# Recognizing a polar, lysine-rich surface on a DUF333 protein

A surface rich in lysines and glycine-containing loops poses a chemical problem: its charges and exposed backbone groups are already well served by water, and a binder must replace whatever water it displaces. The DUF333 domain-containing protein from Halobacteriovorax offered such a site, interspersed with nonpolar side chains, to a 63-residue minibinder of four helices. All structures and binding effects described here were computed, and none was measured.

Target sequence: MFKMIILSTFTIFFTFDLFAKDFQIMKIYEKDKFKEVKIYKEGSGKNTVFMNDTCKKSKDCLKRRVKQKKARGLAGHPGSKACKAIGNSEYKILKMENGNQIGFCRFSDGSMISAWSLLRD

Starting binder: SIEDEIANADPAELIELVIEFAKEYYPDYSDEEIEELIEEYIINYGASSNLEVLAYVLYELDD

A model of the two together, with the target as the first chain:
């Protein structure tokens, strides 16, 4: 009787901890090793944004935009170009656990945002 | 979610799911127009990321 009650309480506490997770781990390859980056997803549908802790806490990061003319075919990757055009940043590929690769713009303050997000309205 | 389905789709599923998703926002485009954008991305940048294909399509369809 008492052992069953203790196990139930411990199980509930452990389950609650699992449901509190609101981020995913992505990997970045730098200096000959993979590093883990905690990435949050905000919005939905066409308005989905990926960002790291530093960006999530920043008042400016989510507001960053680049106005860029569309050019089909020969223009280069639009997210990469947007990241380079805004300046003080690096274009980095992060890998999701499911194998998808997402281009991020990493700024000098360490904030990271999905590069396509810079092209939002 | 449909984004999760897209992320995990095989090549045949990817085309159908991206068309469905894109038409939710841009219903006036034909299947052929959307498929052309999918193919263009893969030719130019490779097929390593289904979510990047989706982002490209949505970007190009937006005025």
């Amino acid at each position: 009787m008492f052992k069953m009650i203790i196990l139930s309480t411990f199980t509930i506490f452990f389950t609650f901890d699992l449901f509190a997770k609101d981020f995913q781990i992505m990997k970045i390859y730098e200096k000959d090793k993979f590093k883990e980056v905690k990435i949050y997803k905000e919005g939905s549908g066409k308005n989905t944004v990926f960002m790291n802790d530093t960006c999530k806490k920043s008042k400016d990061c989510l507001k960053r935009r680049v106005k860029q003319k569309k050019a089909r075919g020969l223009a280069g990757h639009p997210g990469s170009k947007a990241c380079k055009a805004i300046g003080n940043s690096e274009y980095k590929i992060l890998k999701m656990e499911n194998g998808n690769q997402i281009g991020f713009c990493r700024f000098s303050d360490g904030s990271m945002i999905s590069a396509w997000s810079l092209l939002r309205d | 979610s449909i984004e999760d389905e897209i992320a995990n789709a095989d090549p045949a599923e990817l085309i159908e799911l991206v068309i469905e998703f894109a038409k939710e926002y841009y219903p006036d485009y034909s299947d052929e127009e959307i498929e052309e954008l999918i193919e263009e991305y893969i030719i130019n940048y490779g097929a390593s990321s289904n979510l990047e294909v989706l982002a490209y399509v949505l970007y190009e369809l937006d005025d």

Each round mutated the baseline, the best design up to that point, and was judged against it.

## Helix 4 and the surface around target W116

Round 1 introduced L58→Q + Y59→F, and the variant was expected to be a weaker binder. Both positions lay on binder helix 4. Q58 still leaned against target K46, as leucine had, and added a hydrogen bond to its backbone. F59 kept the tyrosine's contacts with target K70, P78, W116 and L119. Elsewhere, polar contacts formed with target K41 and N98, while packing against target H77, P78 and N100 diminished. These lost contacts may have outweighed the gains, but neither mutation could be blamed individually.

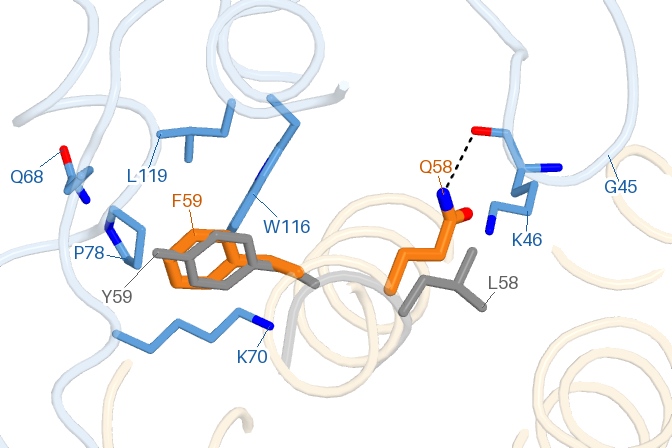
L58→Q + Y59→F near target K46, K70, P78, W116 and L119, with old side chains in gray, new ones in orange and target residues in blue. In every panel, a dashed line is a polar contact in that particular model; the text follows the consensus of the predictions, so the two can differ.

In round 2, A55→F was expected to enhance affinity. The alanine on helix 4 had touched only target W116, whereas the phenylalanine also reached target T48 and F50. The ring probably filled space that a methyl group had left open, burying nonpolar surface beside the target's aromatic residues. Binder E3 and L58 also settled against target S44 and G45, respectively. F55 entered the baseline.

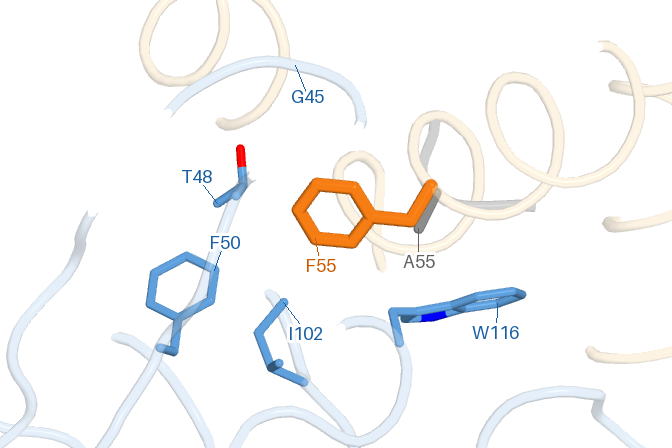
A55→F among target T48, F50, I102 and W116.

E3→S + F55→R, in round 3, gave what was expected to be a much weaker binder. E3, on helix 1, had rested on target S44 and hydrogen-bonded to the backbone of G45, while F55 had occupied the aromatic patch. The variant could not be placed reliably on the target. Burying a charged guanidinium group among nonpolar residues was a plausible cost, although the shortened side chain at position 3 may also have contributed.

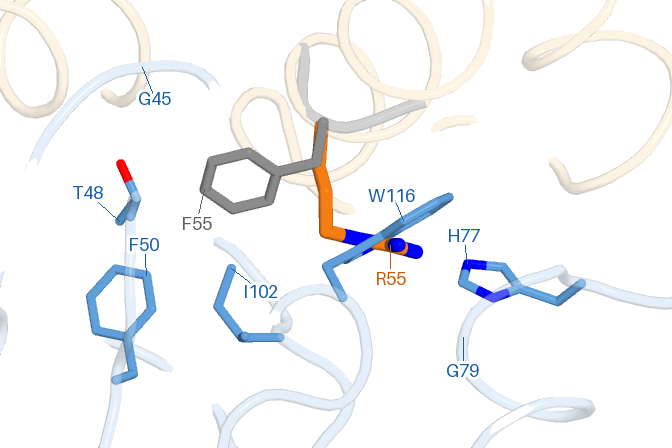
F55→R laid onto the earlier design's pose, near target T48, F50, I102 and W116.

## Target H77 and the neighbouring backbone

Round 4 tested E52→D, which was expected to reduce affinity. The glutamate on helix 4 had hydrogen-bonded to target H77, W116 and the backbone of G103. Aspartate, one methylene shorter, kept the G103 bond and some packing on W116 but lost its bonds to both rings. Helix 1 gained contacts with target K41 and N98, while binder A7 and L51 lost backbone bonds to target N100. In this setting, the shorter reach apparently went uncompensated, and E52 stayed.

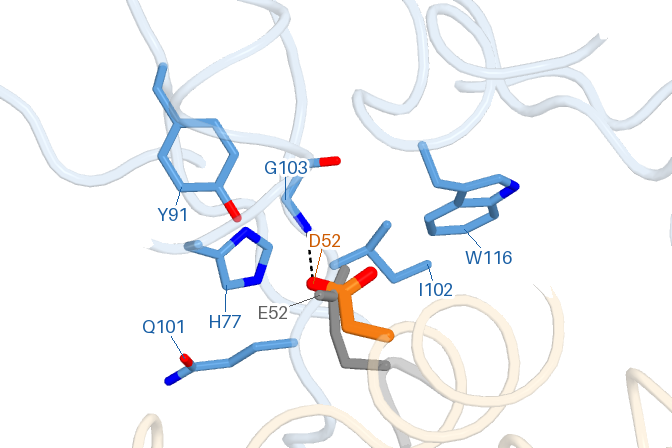
E52→D near target H77, G103 and W116.

With Y41→D in round 5, affinity was expected to fall sharply. The tyrosine on helix 3 had both lain against target H77 and hydrogen-bonded to it, and without it no dependable binding arrangement emerged. A short carboxylate probably could neither span the distance nor cover the imidazole as the phenol had.

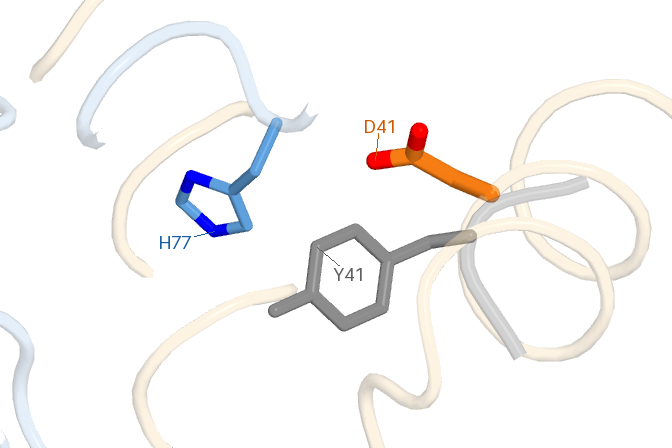
Y41→D laid onto the earlier design's pose, beside target H77.

S48→N, in round 6, was expected to leave affinity about the same. This position lay in the loop before helix 4, and asparagine, like serine, only grazed target G99, N100 and Q101. Binder S49 gained packing and a hydrogen bond with target N100, without evident benefit. The mutation was not kept.

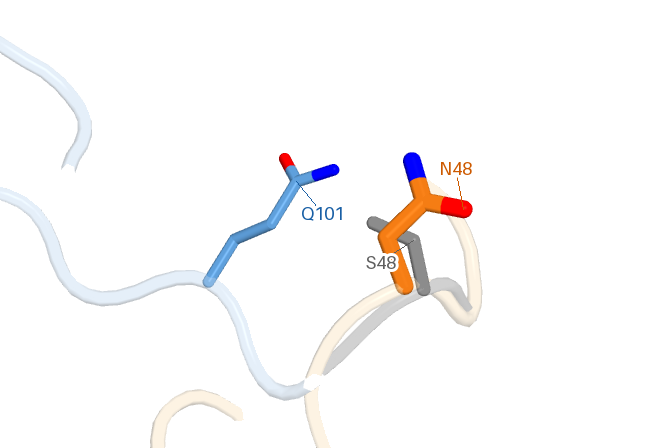
S48→N beside target Q101.

The Y45→F variant of round 7 was expected to bind about as well as the baseline. Removing the hydroxyl from this helix 3 residue eliminated hydrogen bonds to the backbone of target G76 and H77, but the ring still covered both residues, and binder S49 again engaged target N100. The hydroxyl's bonds may have done little more than repay the cost of displacing water. The baseline stood.

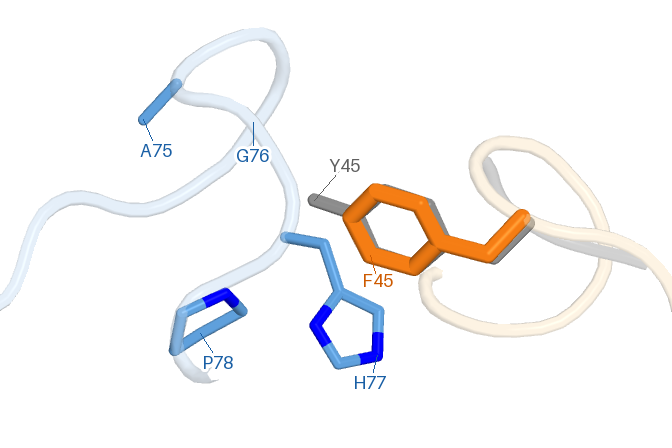
Y45→F against target G76 and H77.

## The rim and the target's S44–K46 loop

Round 8 combined E16→I + S48→N, with no appreciable change expected in affinity. Neither glutamate nor isoleucine at position 16, on helix 2, made lasting contact with the target, and N48 again only brushed target G99 to Q101. The extra hydrophobic group had no partner to bury it, and neither mutation was retained.

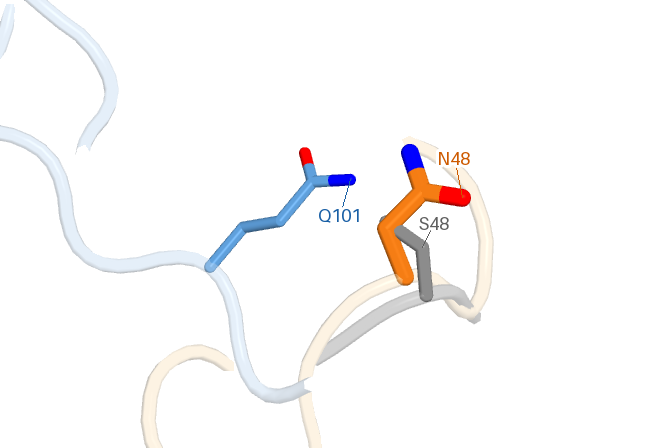
S48→N, from the pair tested in this round, next to target Q101.

In round 9, E60→M was expected to yield a binder of similar strength. The glutamate near the end of helix 4 had lain along target R72. Methionine touched target K70 as well, and binder N44 met target L74. Contact with such flexible, exposed side chains probably offered little, or merely offset the loss of a negative charge near them. E60 remained.

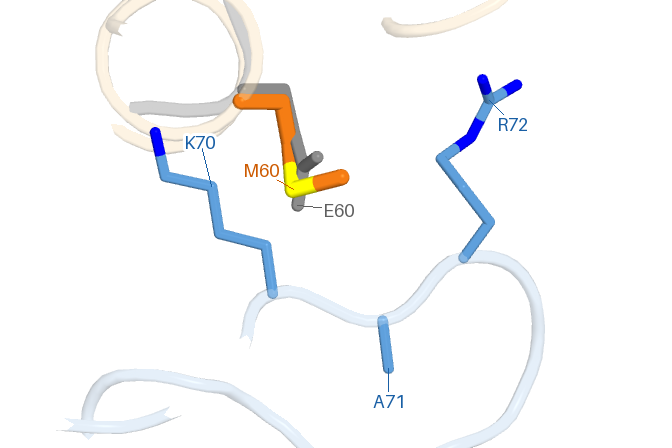
E60→M alongside target K70 and R72.

Round 10 brought E3→G + F21→S, a pair expected to reduce affinity. Binder E3 had held target S44 and G45, and F21, on helix 2, had covered G45. Neither small replacement maintained contact, and a salt bridge between binder D62 and target K46 also disappeared. Uncovering this loop was a likely cause, perhaps compounded by glycine's low helix propensity, but the two mutations' effects could not be separated.

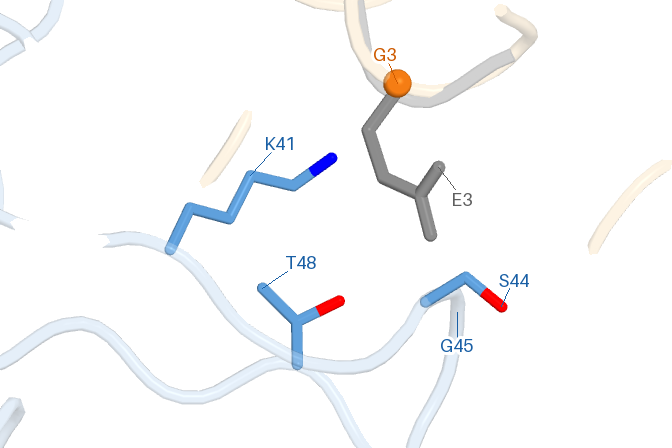
E3→G near target S44, G45 and T48.

Affinity was expected to hold steady with E3→L in round 11. Leucine gave up the glutamate's contacts with target S44 and G45 and rested on target T48 instead. Binder F21 and Y25 gained contacts with target K46, while F55 lost touch with target T48 and some other packing fell away. The even exchange suggested that position 3 did not strictly need a charge. The baseline kept E3.

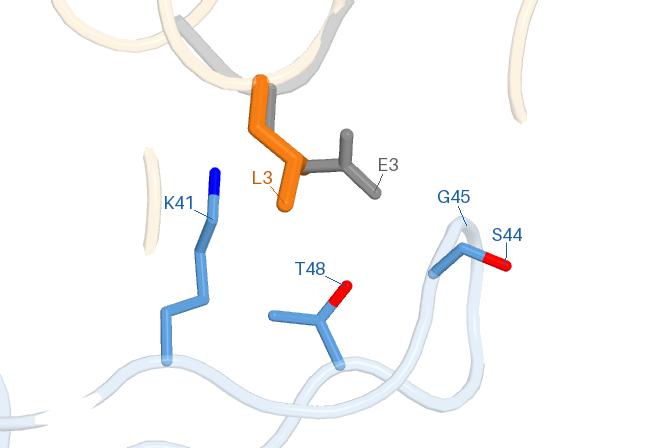
E3→L near target S44, G45 and T48.

## The target's N98–G103 segment

Round 12 joined S48→N + E52→D, and the combination was expected to be a stronger binder. Where serine had barely reached the target, N48 now hydrogen-bonded through its backbone to target N100 and the main chain of Q101. D52 again lacked the glutamate's bonds to target H77 and W116, but kept the G103 bond and packed against I102 and W116. Binder S1, E3 and D4 gathered around target K41, although some contacts with target R72, N100 and Q101 were lost.

Separately, S48→N had been predicted to be neutral and E52→D unfavorable, so the benefit belonged to the pair. The shorter acid may have let the binder shift until the loop around N48 could meet the target's backbone. Both mutations were carried forward.

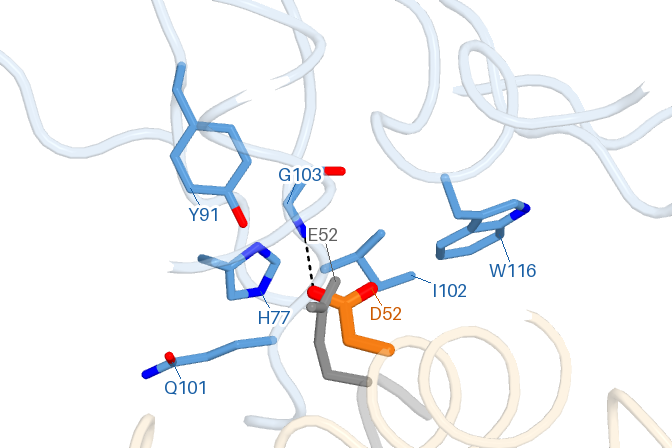
E52→D, tested together with S48→N, near target H77, I102, G103 and W116.

N50→E, in round 13, was expected to reduce affinity greatly. At the start of helix 4, glutamate reproduced the asparagine's packing and hydrogen bonds with target N100, so the local contacts did not explain the result. Farther away, binder S1 and E3 lost their hold on target K41, though other contacts appeared. An added charge near binder D52, or poorer capping of the helix, might have been responsible.

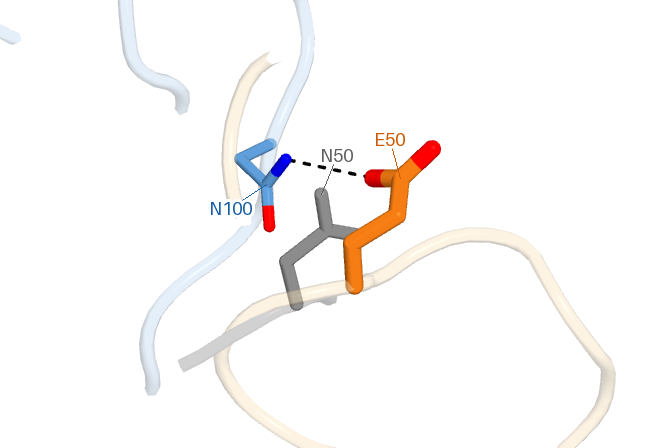
N50→E beside target N100.

Round 14 applied A7→E + N48→D, and the product was expected to be a far weaker binder. A7, on helix 1, had fitted against target M96, with its backbone bonded to target N98, while N48 had bonded to target N100 and Q101. No trustworthy complex was obtained. Either new carboxylate might have been costly to strip of water, and glutamate might also have crowded target M96.

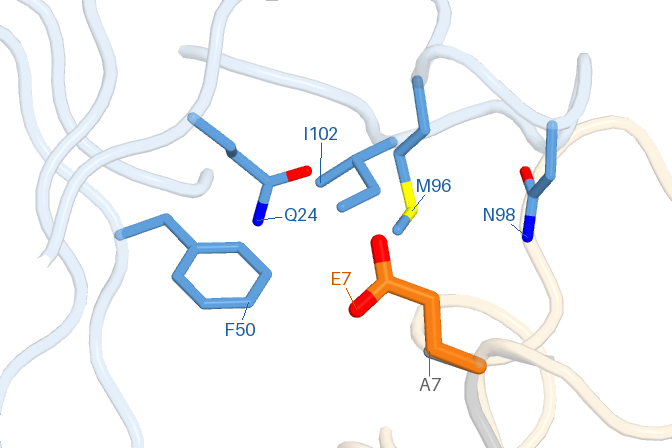
A7→E laid onto the earlier design's pose, near target F50, M96, N98 and I102.

## Helix 1 and the aromatic contacts

In round 15, I2→L + Y45→F was expected to enhance affinity. Position 2, on helix 1, had no persistent target contact before or after. F45 again covered target G76 and H77 without the tyrosine's hydrogen bonds. Binder Y25 gained a bond to the backbone of target K46, and D52 lost its packing on target W116. These contacts did not clearly account for the gain. Leucine may have suited the helix better, but it was never tested alone, and Y45→F had been neutral only on an earlier baseline. Both mutations were kept.

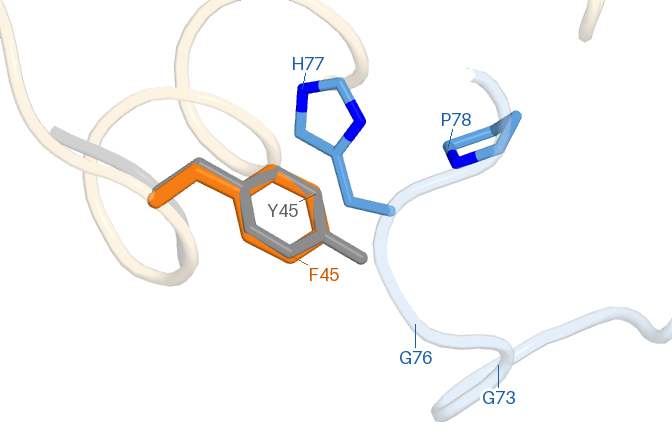
Y45→F, tested together with I2→L, against target G76 and H77.

For E3→S + F55→L, in round 16, a large loss of affinity was expected. E3 had by then formed a salt bridge with target K41 in addition to contacting S44 and G45, and F55 had lain against target K46 and W116. The variant found no credible placement. Leucine preserved nonpolar character but not the broad ring, and serine removed both reach and charge. Since E3→S accompanied both replacements of F55, neither position could be singled out.

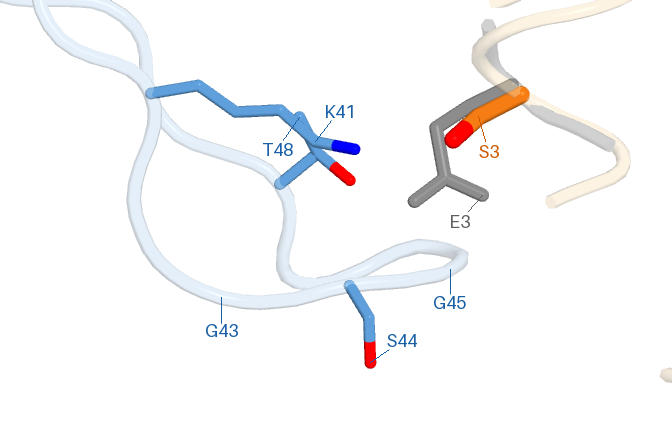
E3→S laid onto the earlier design's pose, near target K41, S44 and G45.

## What the site asked of a binder

The best design was the baseline from round 15, carrying I2→L + Y45→F + S48→N + E52→D + A55→F. It was expected to be a much stronger binder than the starting design, and its interface was predicted with confidence.

Final binder: SLEDEIANADPAELIELVIEFAKEYYPDYSDEEIEELIEEYIINFGANSNLDVLFYVLYELDD

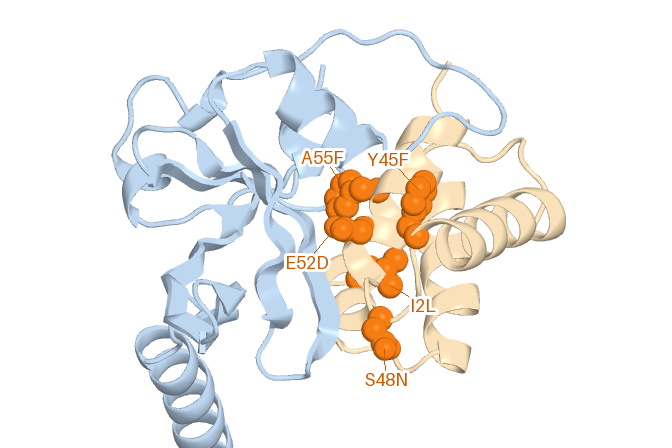
The whole final complex, with the target in pale blue, the binder in pale orange and side chains that differ from the start as orange spheres.

The predictions favored aromatic side chains over the target's rings and neighbouring backbone: phenylalanine at binder position 55 beside target W116, and tyrosine at 41 against target H77. Position 45 accepted a ring with or without a hydroxyl. Binder L51, Y56 and Y59 extended the packing across target F50, P78 and L119, although their individual contributions were not isolated.

Along the target's N98–G103 segment, the predictions favored a small residue at binder position 7, neutral asparagines at 48 and 50, and aspartate at 52 only in company with N48. Near target K41 and the S44–K46 loop, they favored keeping a sizeable side chain at binder position 3, with F21 and Y25 covering the loop and D4 pairing with the lysine. Added hydrophobicity at binder positions 16 and 60 brought no predicted benefit.

The changes to avoid, by these predictions, were acids at binder positions 41 and 50 and, on evidence from paired mutations only, acids at 7 and 48, very small residues at 3 and 21, replacement of F55, and L58→Q + Y59→F. Despite the target's many lysines, every variant that added negative charge was expected to be a much weaker binder.